Student: The target is a DUF1330 domain-containing protein from Sphingomonadaceae: MSAHMIAMLYAEDFSWIGEYSANVPQIVRKYGGDYDFVSAGIIERPEGEMPIPTGIGTFIFPSREAIRDFLNSEEYRPYVELRNRHSKTEILIFDGRSD

The starting nanobody, numbered sequentially along its chain, is: QVQLQESGGGLVQAGGSLRLSCAASGRTFGLLSMGWYRQAPGKEREFVATIVPFVGPKYADSVKGRFTISRDNAKNTVYLQMNSLKPEDTAVYYCAAAHSVRLGRGGVPPSEMDYWGQGTQVTVSS

Modelled complex:
């Protein structure tokens, strides 16, 4: 069984992305995750009142537990702090297909 | 709408180095996935390197360890540093950009890219 994570990013400052990108993918993979989509720049809201994110990333992990372990890991914590200084992120988790 | 302009191509001897630049229009440059592709005469356009926001760079196996993609968001520019050049690197090199990419194991194929530059010739003599 797999789980998905969607991260919605709200940012006007992108100076931090280089440091983040150099380090975080290895941590994601350590917890069994991988990136699926990265989308930015043209995001529409045909219905509803949710603020339009500047970017959306989607991820696949082996389980919800793996996602929570990644998000709460000591290795990731400095990068949570880095992105929170420069942006706001909304994260949702849900179950995927059994493979 | 994104417009891309490559520069920095030329003639170089095998073993040499060259740095390509691609200037991009648009205020959302930092969010674009940028890439370099190349096309040799009589061959299909092939993936060389991409740099995807939050994910970082990815390279074709044939250039790993020799080429480095980077970006300068303040200048809306992406670069390809090409070291240890070989005659088989001879091609027209194209800058490309996309708003959304699916991240696969073999890089980002040309069909995923939304915008293309005009290309710059790189010729490596033996």
């Amino acid at each position: 069984m797999s789980a998905h994570m969607i991260a919605m990013l709200y940012a006007e400052d992108f100076s931090w992305i280089g440091e983040y990108s150099a380090n975080v993918p290895q941590i994601v993979r350590k917890y069994g995750g991988d990136y699926d989509f990265v989308s930015a720049g043209i995001i529409e809201r045909p219905e509803g009142e949710m603020p339009i994110p500047t970017g959306i990333g989607t991820f696949i992990f082996p389980s919800r537990e793996a996602i929570r372990d990644f998000l709460n890991s000591e290795e990731y914590r400095p990068y949570v702090e880095l992105r929170n200084r420069h942006s706001k992120t909304e994260i949702l988790i849900f179950d995927g297909r059994s493979d | 709408q994104v417009q891309l302009q490559e520069s920095g191509g030329g003639l170089v001897q095998a073993g040499g180095s060259l740095r390509l630049s691609c200037a991009a229009s648009g205020r959302t440059f930092g969010l674009l996935s940028m890439g370099w592709y190349r096309q040799a005469p009589g061959k299909e356009r092939e993936f060389v390197a991409t740099i995807v926001p939050f994910v970082g760079p990815k390279y074709a196996d044939s250039v790993k360890g020799r080429f480095t993609i980077s970006r300068d968001n303040a200048k809306n520019t992406v670069y390809l540093q090409m070291n240890s050049l070989k005659p088989e690197d001879t091609a027209v090199y194209y800058c490309a950009a996309a708003h959304s990419v699916r991240l696969g194991r073999g890089g980002v194929p040309p069909s995923e890219m939304d915008y293309w530059g005009q290309g710059t010739q790189v010729t490596v003599s033996s």

Tutor: All structures and effects on binding here come from computed models of the complex, not from measurements.

Student: The first round is F54V+H99I. In the binder's CDR2, Phe54 rests against target Leu9, Trp16, Ile17 and Tyr20, with a backbone hydrogen bond to Ser21. In CDR3, His99 hydrogen-bonds to the backbone of target Ala40 and touches Ile42. What happens?

Tutor: The pair is predicted to weaken binding severely, and no reliable pose emerges. Valine may be too small for that hydrophobic patch, and isoleucine has no side-chain hydrogen bond to offer, but either could be responsible.

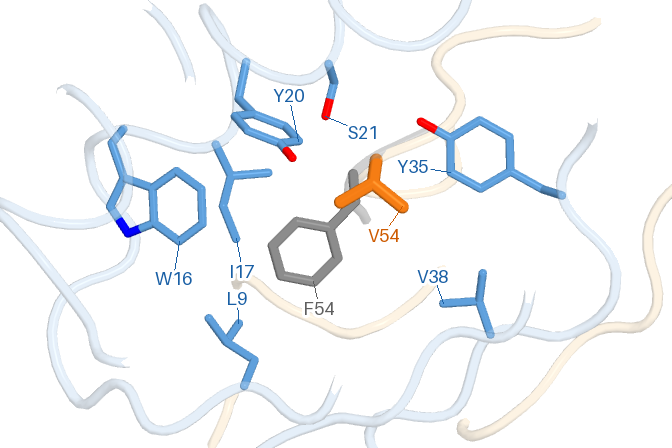
F54V, with the old side chain gray, the new one orange, and target residues including Leu9, Trp16, Ile17 and Tyr20 blue. These views use one predicted model apiece and draw its polar contacts as dashes; the text counts only contacts that most of the models share.

Student: What about L31I+H99W? Besides His99, this replaces CDR1's Leu31, which lies against target Phe14, Ala40 and Thr54.

Tutor: It is predicted to be tolerated without gain, so the parent sequence, our best so far, stays. Ile31 meets target Phe14 and Ile17, while Trp99 keeps the backbone bond to target Ala40 and touches Gly41. The new contacts may offset those lost.

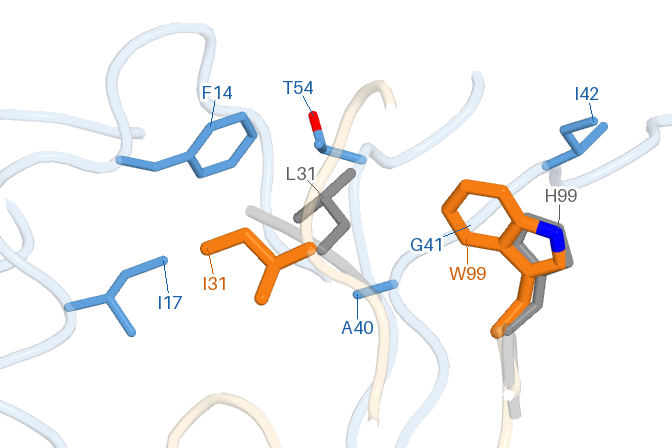
L31I+H99W near target Phe14, Ile17, Ala40 and Gly41.

Student: L31P+V55I changes that leucine again, along with binder Val55, which leans on target Tyr35.

Tutor: This design is predicted to bind worse, and its placement is uncertain. Proline might distort CDR1, though its effect cannot be separated from the isoleucine's.

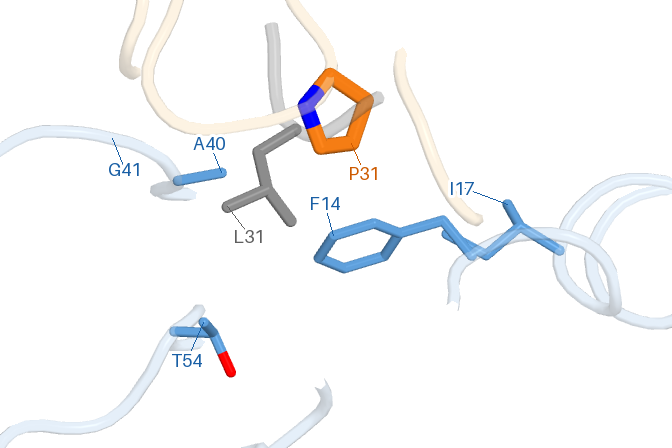
L31P near target Phe14, Ala40 and Thr54.

Student: And G56T+R102L? Binder Gly56 grazes target Ser21, while CDR3's Arg102 forms a salt bridge with target Asp36 and contacts Phe37.

Tutor: Together they are predicted to impair binding. Without a dependable pose, contacts cannot explain why; losing the glycine's flexibility or the arginine's interactions might matter.

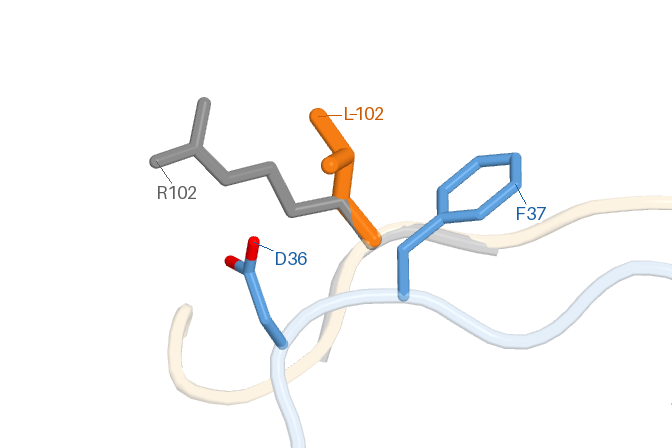
R102L beside target Asp36 and Phe37.

Student: F29Y alters binder Phe29, a CDR1 residue with no consistent target contact.

Tutor: Predicted binding is about unchanged, and the substitution is not kept. Tyr29 reaches target Gly41, which apparently adds little.

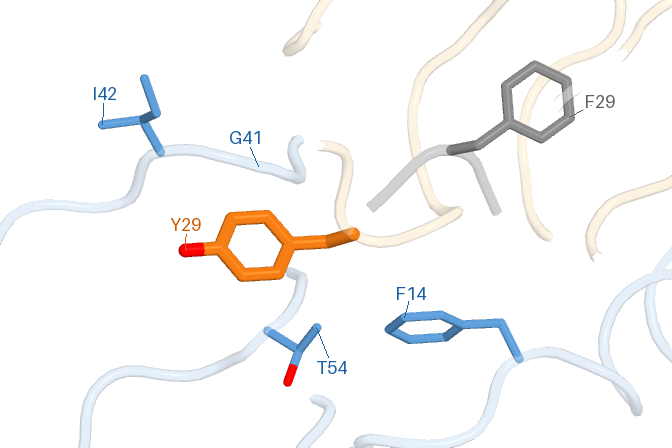
F29Y near target Phe14, Gly41 and Ile42, with the old binder laid onto the new pose.

Student: How does L31K+V55M fare, replacing the binder residues that touch target Phe14 and Tyr35, respectively?

Tutor: It is predicted to be very damaging, leaving no trustworthy pose. Putting a charged lysine against a largely nonpolar surface is a plausible cause, although methionine may contribute.

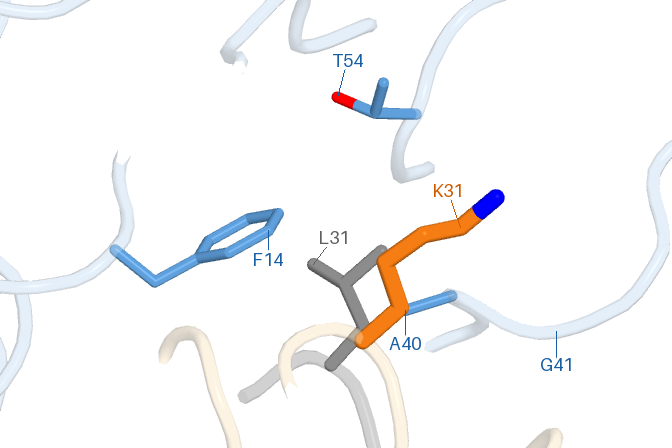
L31K near target Phe14, Ala40, Gly41 and Thr54.

Student: R102F swaps out only the arginine that pairs with target Asp36 and touches Phe37.

Tutor: That is predicted to be tolerated, with no advantage, so the parent sequence stands. Phe102 still lies against target Phe37. The salt bridge therefore seems dispensable, at least when an aromatic ring takes over.

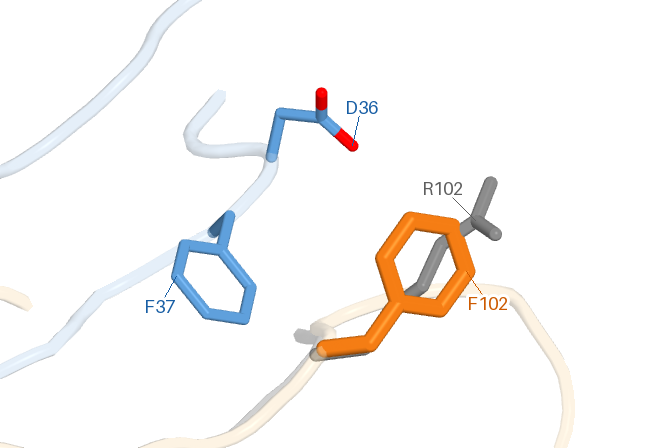
R102F beside target Asp36 and Phe37.

Student: What about V101N? Binder Val101 pairs with target Val38 through a backbone hydrogen bond.

Tutor: Asparagine is predicted to weaken binding. The bond survives, but packing changes elsewhere: binder Val52, Phe54 and His99 lose target Val38, Leu9 and Ile42, respectively, while binder Leu31 gains target Ile17 and binder Phe54 gains target Tyr35. Valine favors an extended backbone, so it may help hold the loops in position.

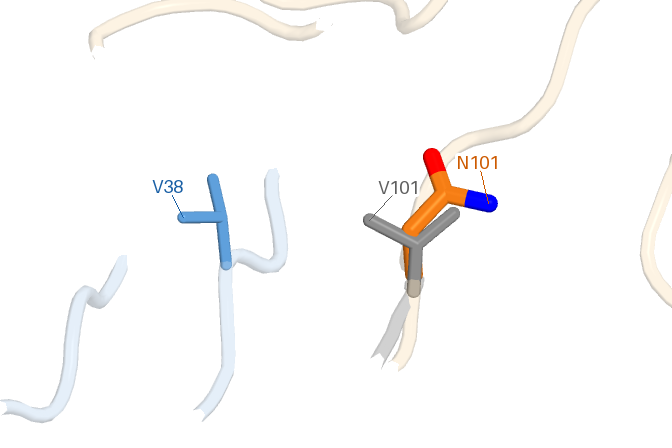
V101N beside target Val38.

Student: In G30L+P53L, binder Gly30 only brushes target Phe14 and Ile17, and binder Pro53 only brushes target Ile17, Ser21 and Val38.

Tutor: The pair is predicted to improve binding, and both enter the parent sequence. Leu30 settles against target Phe14, while Leu53 makes just glancing contact with target Ile17, Val38 and Ala40. Extra hydrophobic burial probably helps, but neither substitution is tested alone.

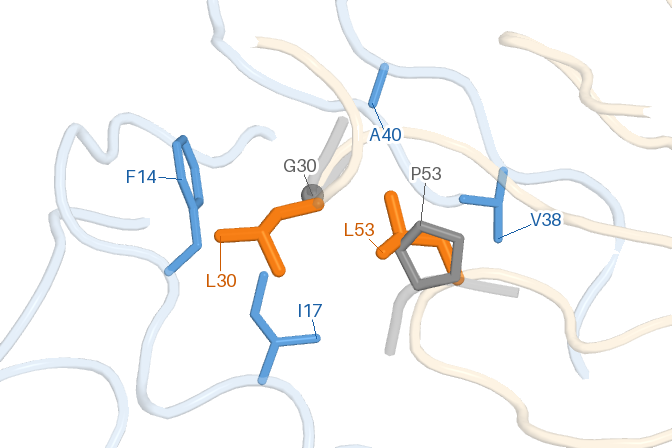
G30L+P53L near target Phe14, Ile17, Val38 and Ala40.

Student: Next is L31V+R102D. Binder Leu31 now touches target Phe14, Ala40, Gly41 and Thr54, and binder Arg102 still pairs with target Asp36.

Tutor: The result is predicted to bind worse than the new parent sequence. Val31 retains only target Phe14. Asp102 touches target Phe37 but puts a negative charge near Asp36. Reduced packing and repulsion could both hurt, even though binder Leu53 gains contact with target Ile17.

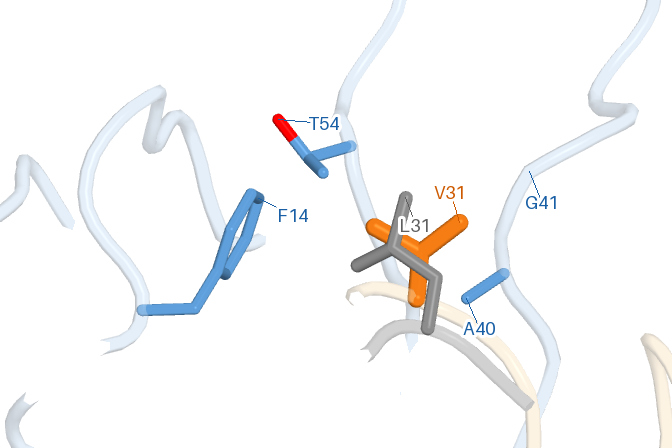
L31V near target Phe14, Ala40, Gly41 and Thr54.

Student: H99V+S100Y replaces the histidine bonded to target Ala40, plus binder Ser100, which touches and hydrogen-bonds to target Ser39.

Tutor: This round is predicted to impair binding greatly, and the models give no convincing arrangement. Tyrosine may be too bulky beside target Ser39, and valine cannot reproduce the histidine's side-chain bond. Their separate effects are unknown.

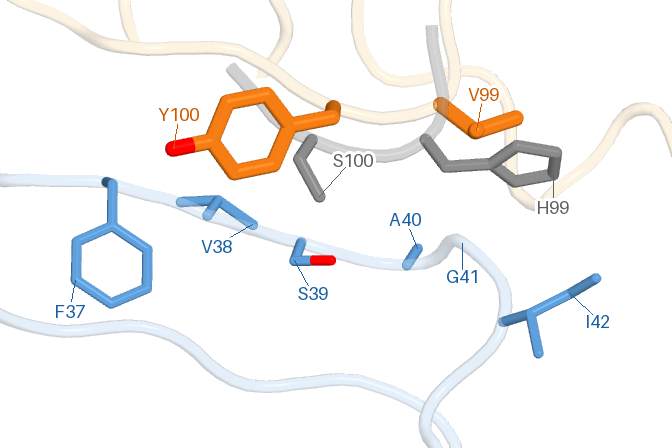
H99V+S100Y along target Phe37 to Ile42.

Student: And L103Y? Binder Leu103 sits against target Tyr35 and Asp36, bonding backbone to backbone with the latter.

Tutor: It is predicted to be damaging. Tyr103 keeps that bond and the contact with target Tyr35 but loses the packing against Asp36. A flat ring may fit here less well than leucine.

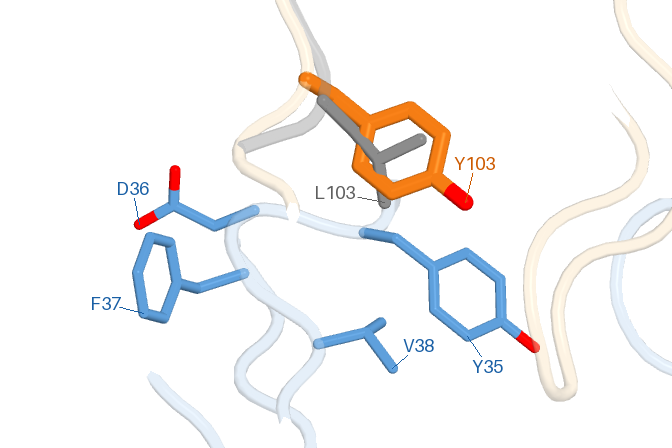
L103Y near target Tyr35, Asp36 and Phe37.

Student: F29Y comes up again, now with binder Leu30 and Leu53 present. Phe29 still has no steady partner on the target.

Tutor: This time it is predicted to weaken binding. Tyr29 again reaches target Gly41, but the pose moves. Binder Leu31 loses target Phe14, Ala40 and Thr54, while binder Leu30 gains target Ile17 and Ala40, and binder Leu32 gains target Val38. That seems a poor exchange, and it suggests that a neutral substitution can become costly once its neighbors change.

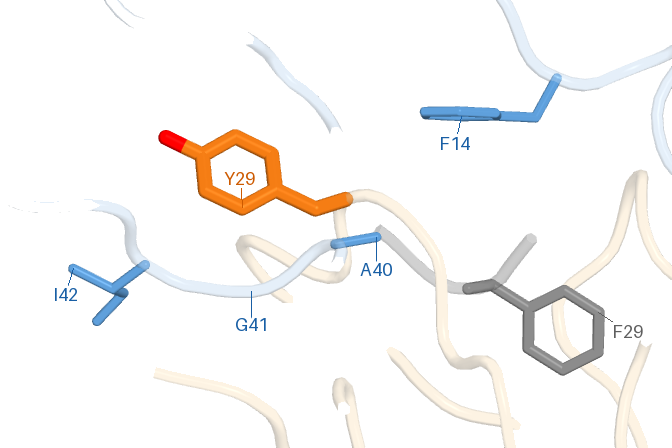
F29Y near target Phe14, Ala40 and Gly41, with the old binder superimposed on the new pose.

Student: What does H99Y+L103Y do? Those binder positions make backbone bonds to target Ala40 and Asp36, respectively.

Tutor: The combination is predicted to impair binding. Both bonds persist; Tyr99 lies along target Ala40, Gly41 and Ile42, and Tyr103 touches target Tyr35 and hydrogen-bonds to Arg29. These contacts do not explain the decline, but L103Y is unfavorable alone, so Tyr99 need not be at fault.

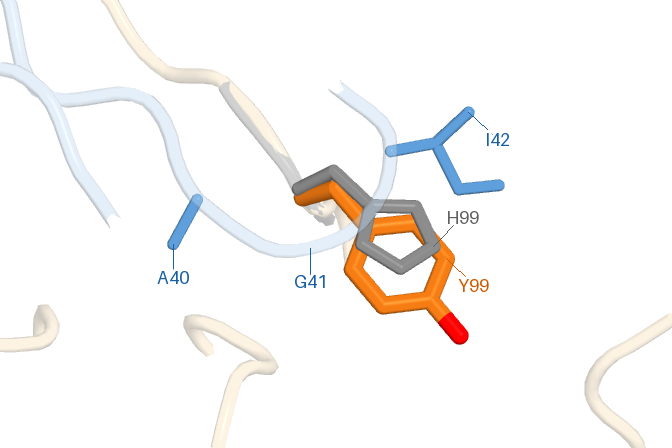
H99Y beside target Ala40, Gly41 and Ile42.

Student: L31F changes just the leucine facing target Phe14, Ala40, Gly41 and Thr54.

Tutor: With phenylalanine, the nanobody is predicted to bind worse. Phe31 touches the same residues, but binder His99 loses its side-chain bond to the backbone of target Ala40. The larger ring may crowd this shared site.

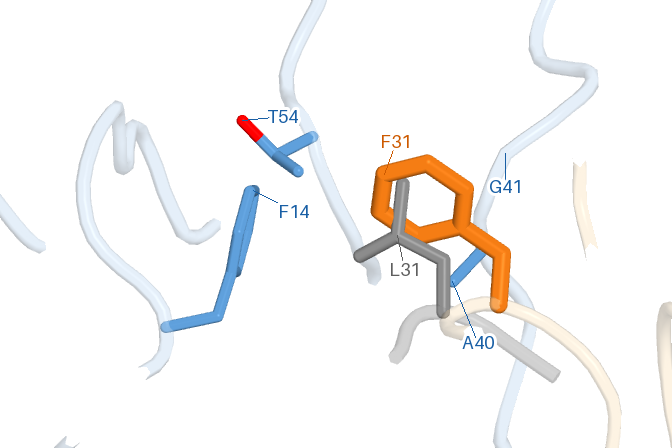
L31F near target Phe14, Ala40, Gly41 and Thr54.

Student: How about V55Y, at the binder valine resting on target Tyr35?

Tutor: Tyrosine is predicted to strengthen binding and joins the parent sequence. Tyr55 keeps target Tyr35, reaches Pro25 and hydrogen-bonds to Arg29, while binder Phe54 gains a backbone bond to target Tyr35. The longer side chain probably suits this spot by spanning the target's strand and helix, with a polar tip for the arginine.

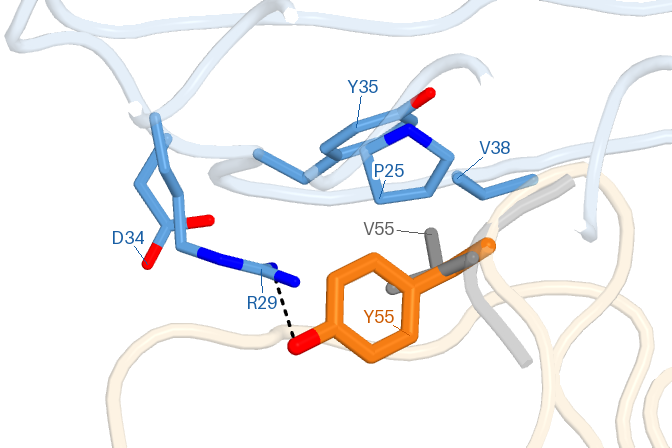
V55Y near target Pro25, Arg29 and Tyr35.

Student: S100T replaces the binder serine that touches and hydrogen-bonds to target Ser39.

Tutor: It is predicted to be advantageous and is kept. Thr100 makes the same contacts, so they do not account for the gain. Its branched side chain may steady the extended backbone while preserving the hydroxyl.

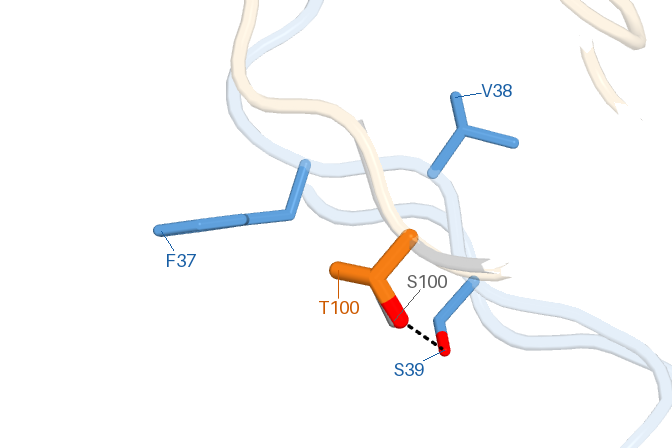
S100T beside target Phe37, Val38 and Ser39.

Student: Which design is best overall?

Tutor: The one carrying G30L+P53L+V55Y+S100T. It is predicted to bind far better than the starting nanobody, with moderate confidence in the modelled interface. Its sequence is: QVQLQESGGGLVQAGGSLRLSCAASGRTFLLLSMGWYRQAPGKEREFVATIVLFYGPKYADSVKGRFTISRDNAKNTVYLQMNSLKPEDTAVYYCAAAHTVRLGRGGVPPSEMDYWGQGTQVTVSS

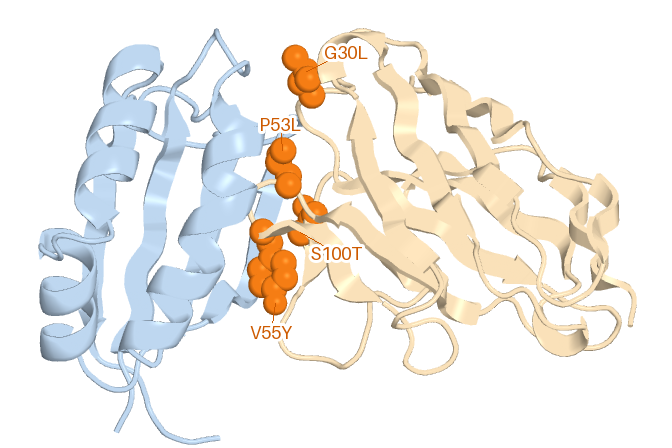
The whole final complex, with the target pale blue, the binder pale orange, and side chains that differ from the start as orange spheres.

Student: What does this target want from a binder?

Tutor: The predictions favor a CDR3 running along the target's strand, with binder His99, Val101 and Leu103 bonding through their backbones to target Ala40, Val38 and Asp36. Side chains still matter there. The binder does better with threonine than serine at 100, valine than asparagine at 101, and leucine than tyrosine at 103. Position 102 accepts arginine or phenylalanine against target Phe37, and 99 may accept another ring.

In the other loops, they favor hydrophobic packing: binder Leu30 and Leu31 on target Phe14, binder Leu53 on target Ile17, and binder Phe54 among target Leu9, Trp16 and Ile17. Binder position 55 suits a ring with a polar tip, touching target Tyr35 and bonding to Arg29.

They disfavor phenylalanine at binder position 31, and tyrosine at 29 once Leu30 and Leu53 are present. Proline, lysine or valine at 31, valine at 54, valine or isoleucine at 99, tyrosine at 100, and aspartate or leucine at 102 also look risky, though that evidence comes only from paired substitutions.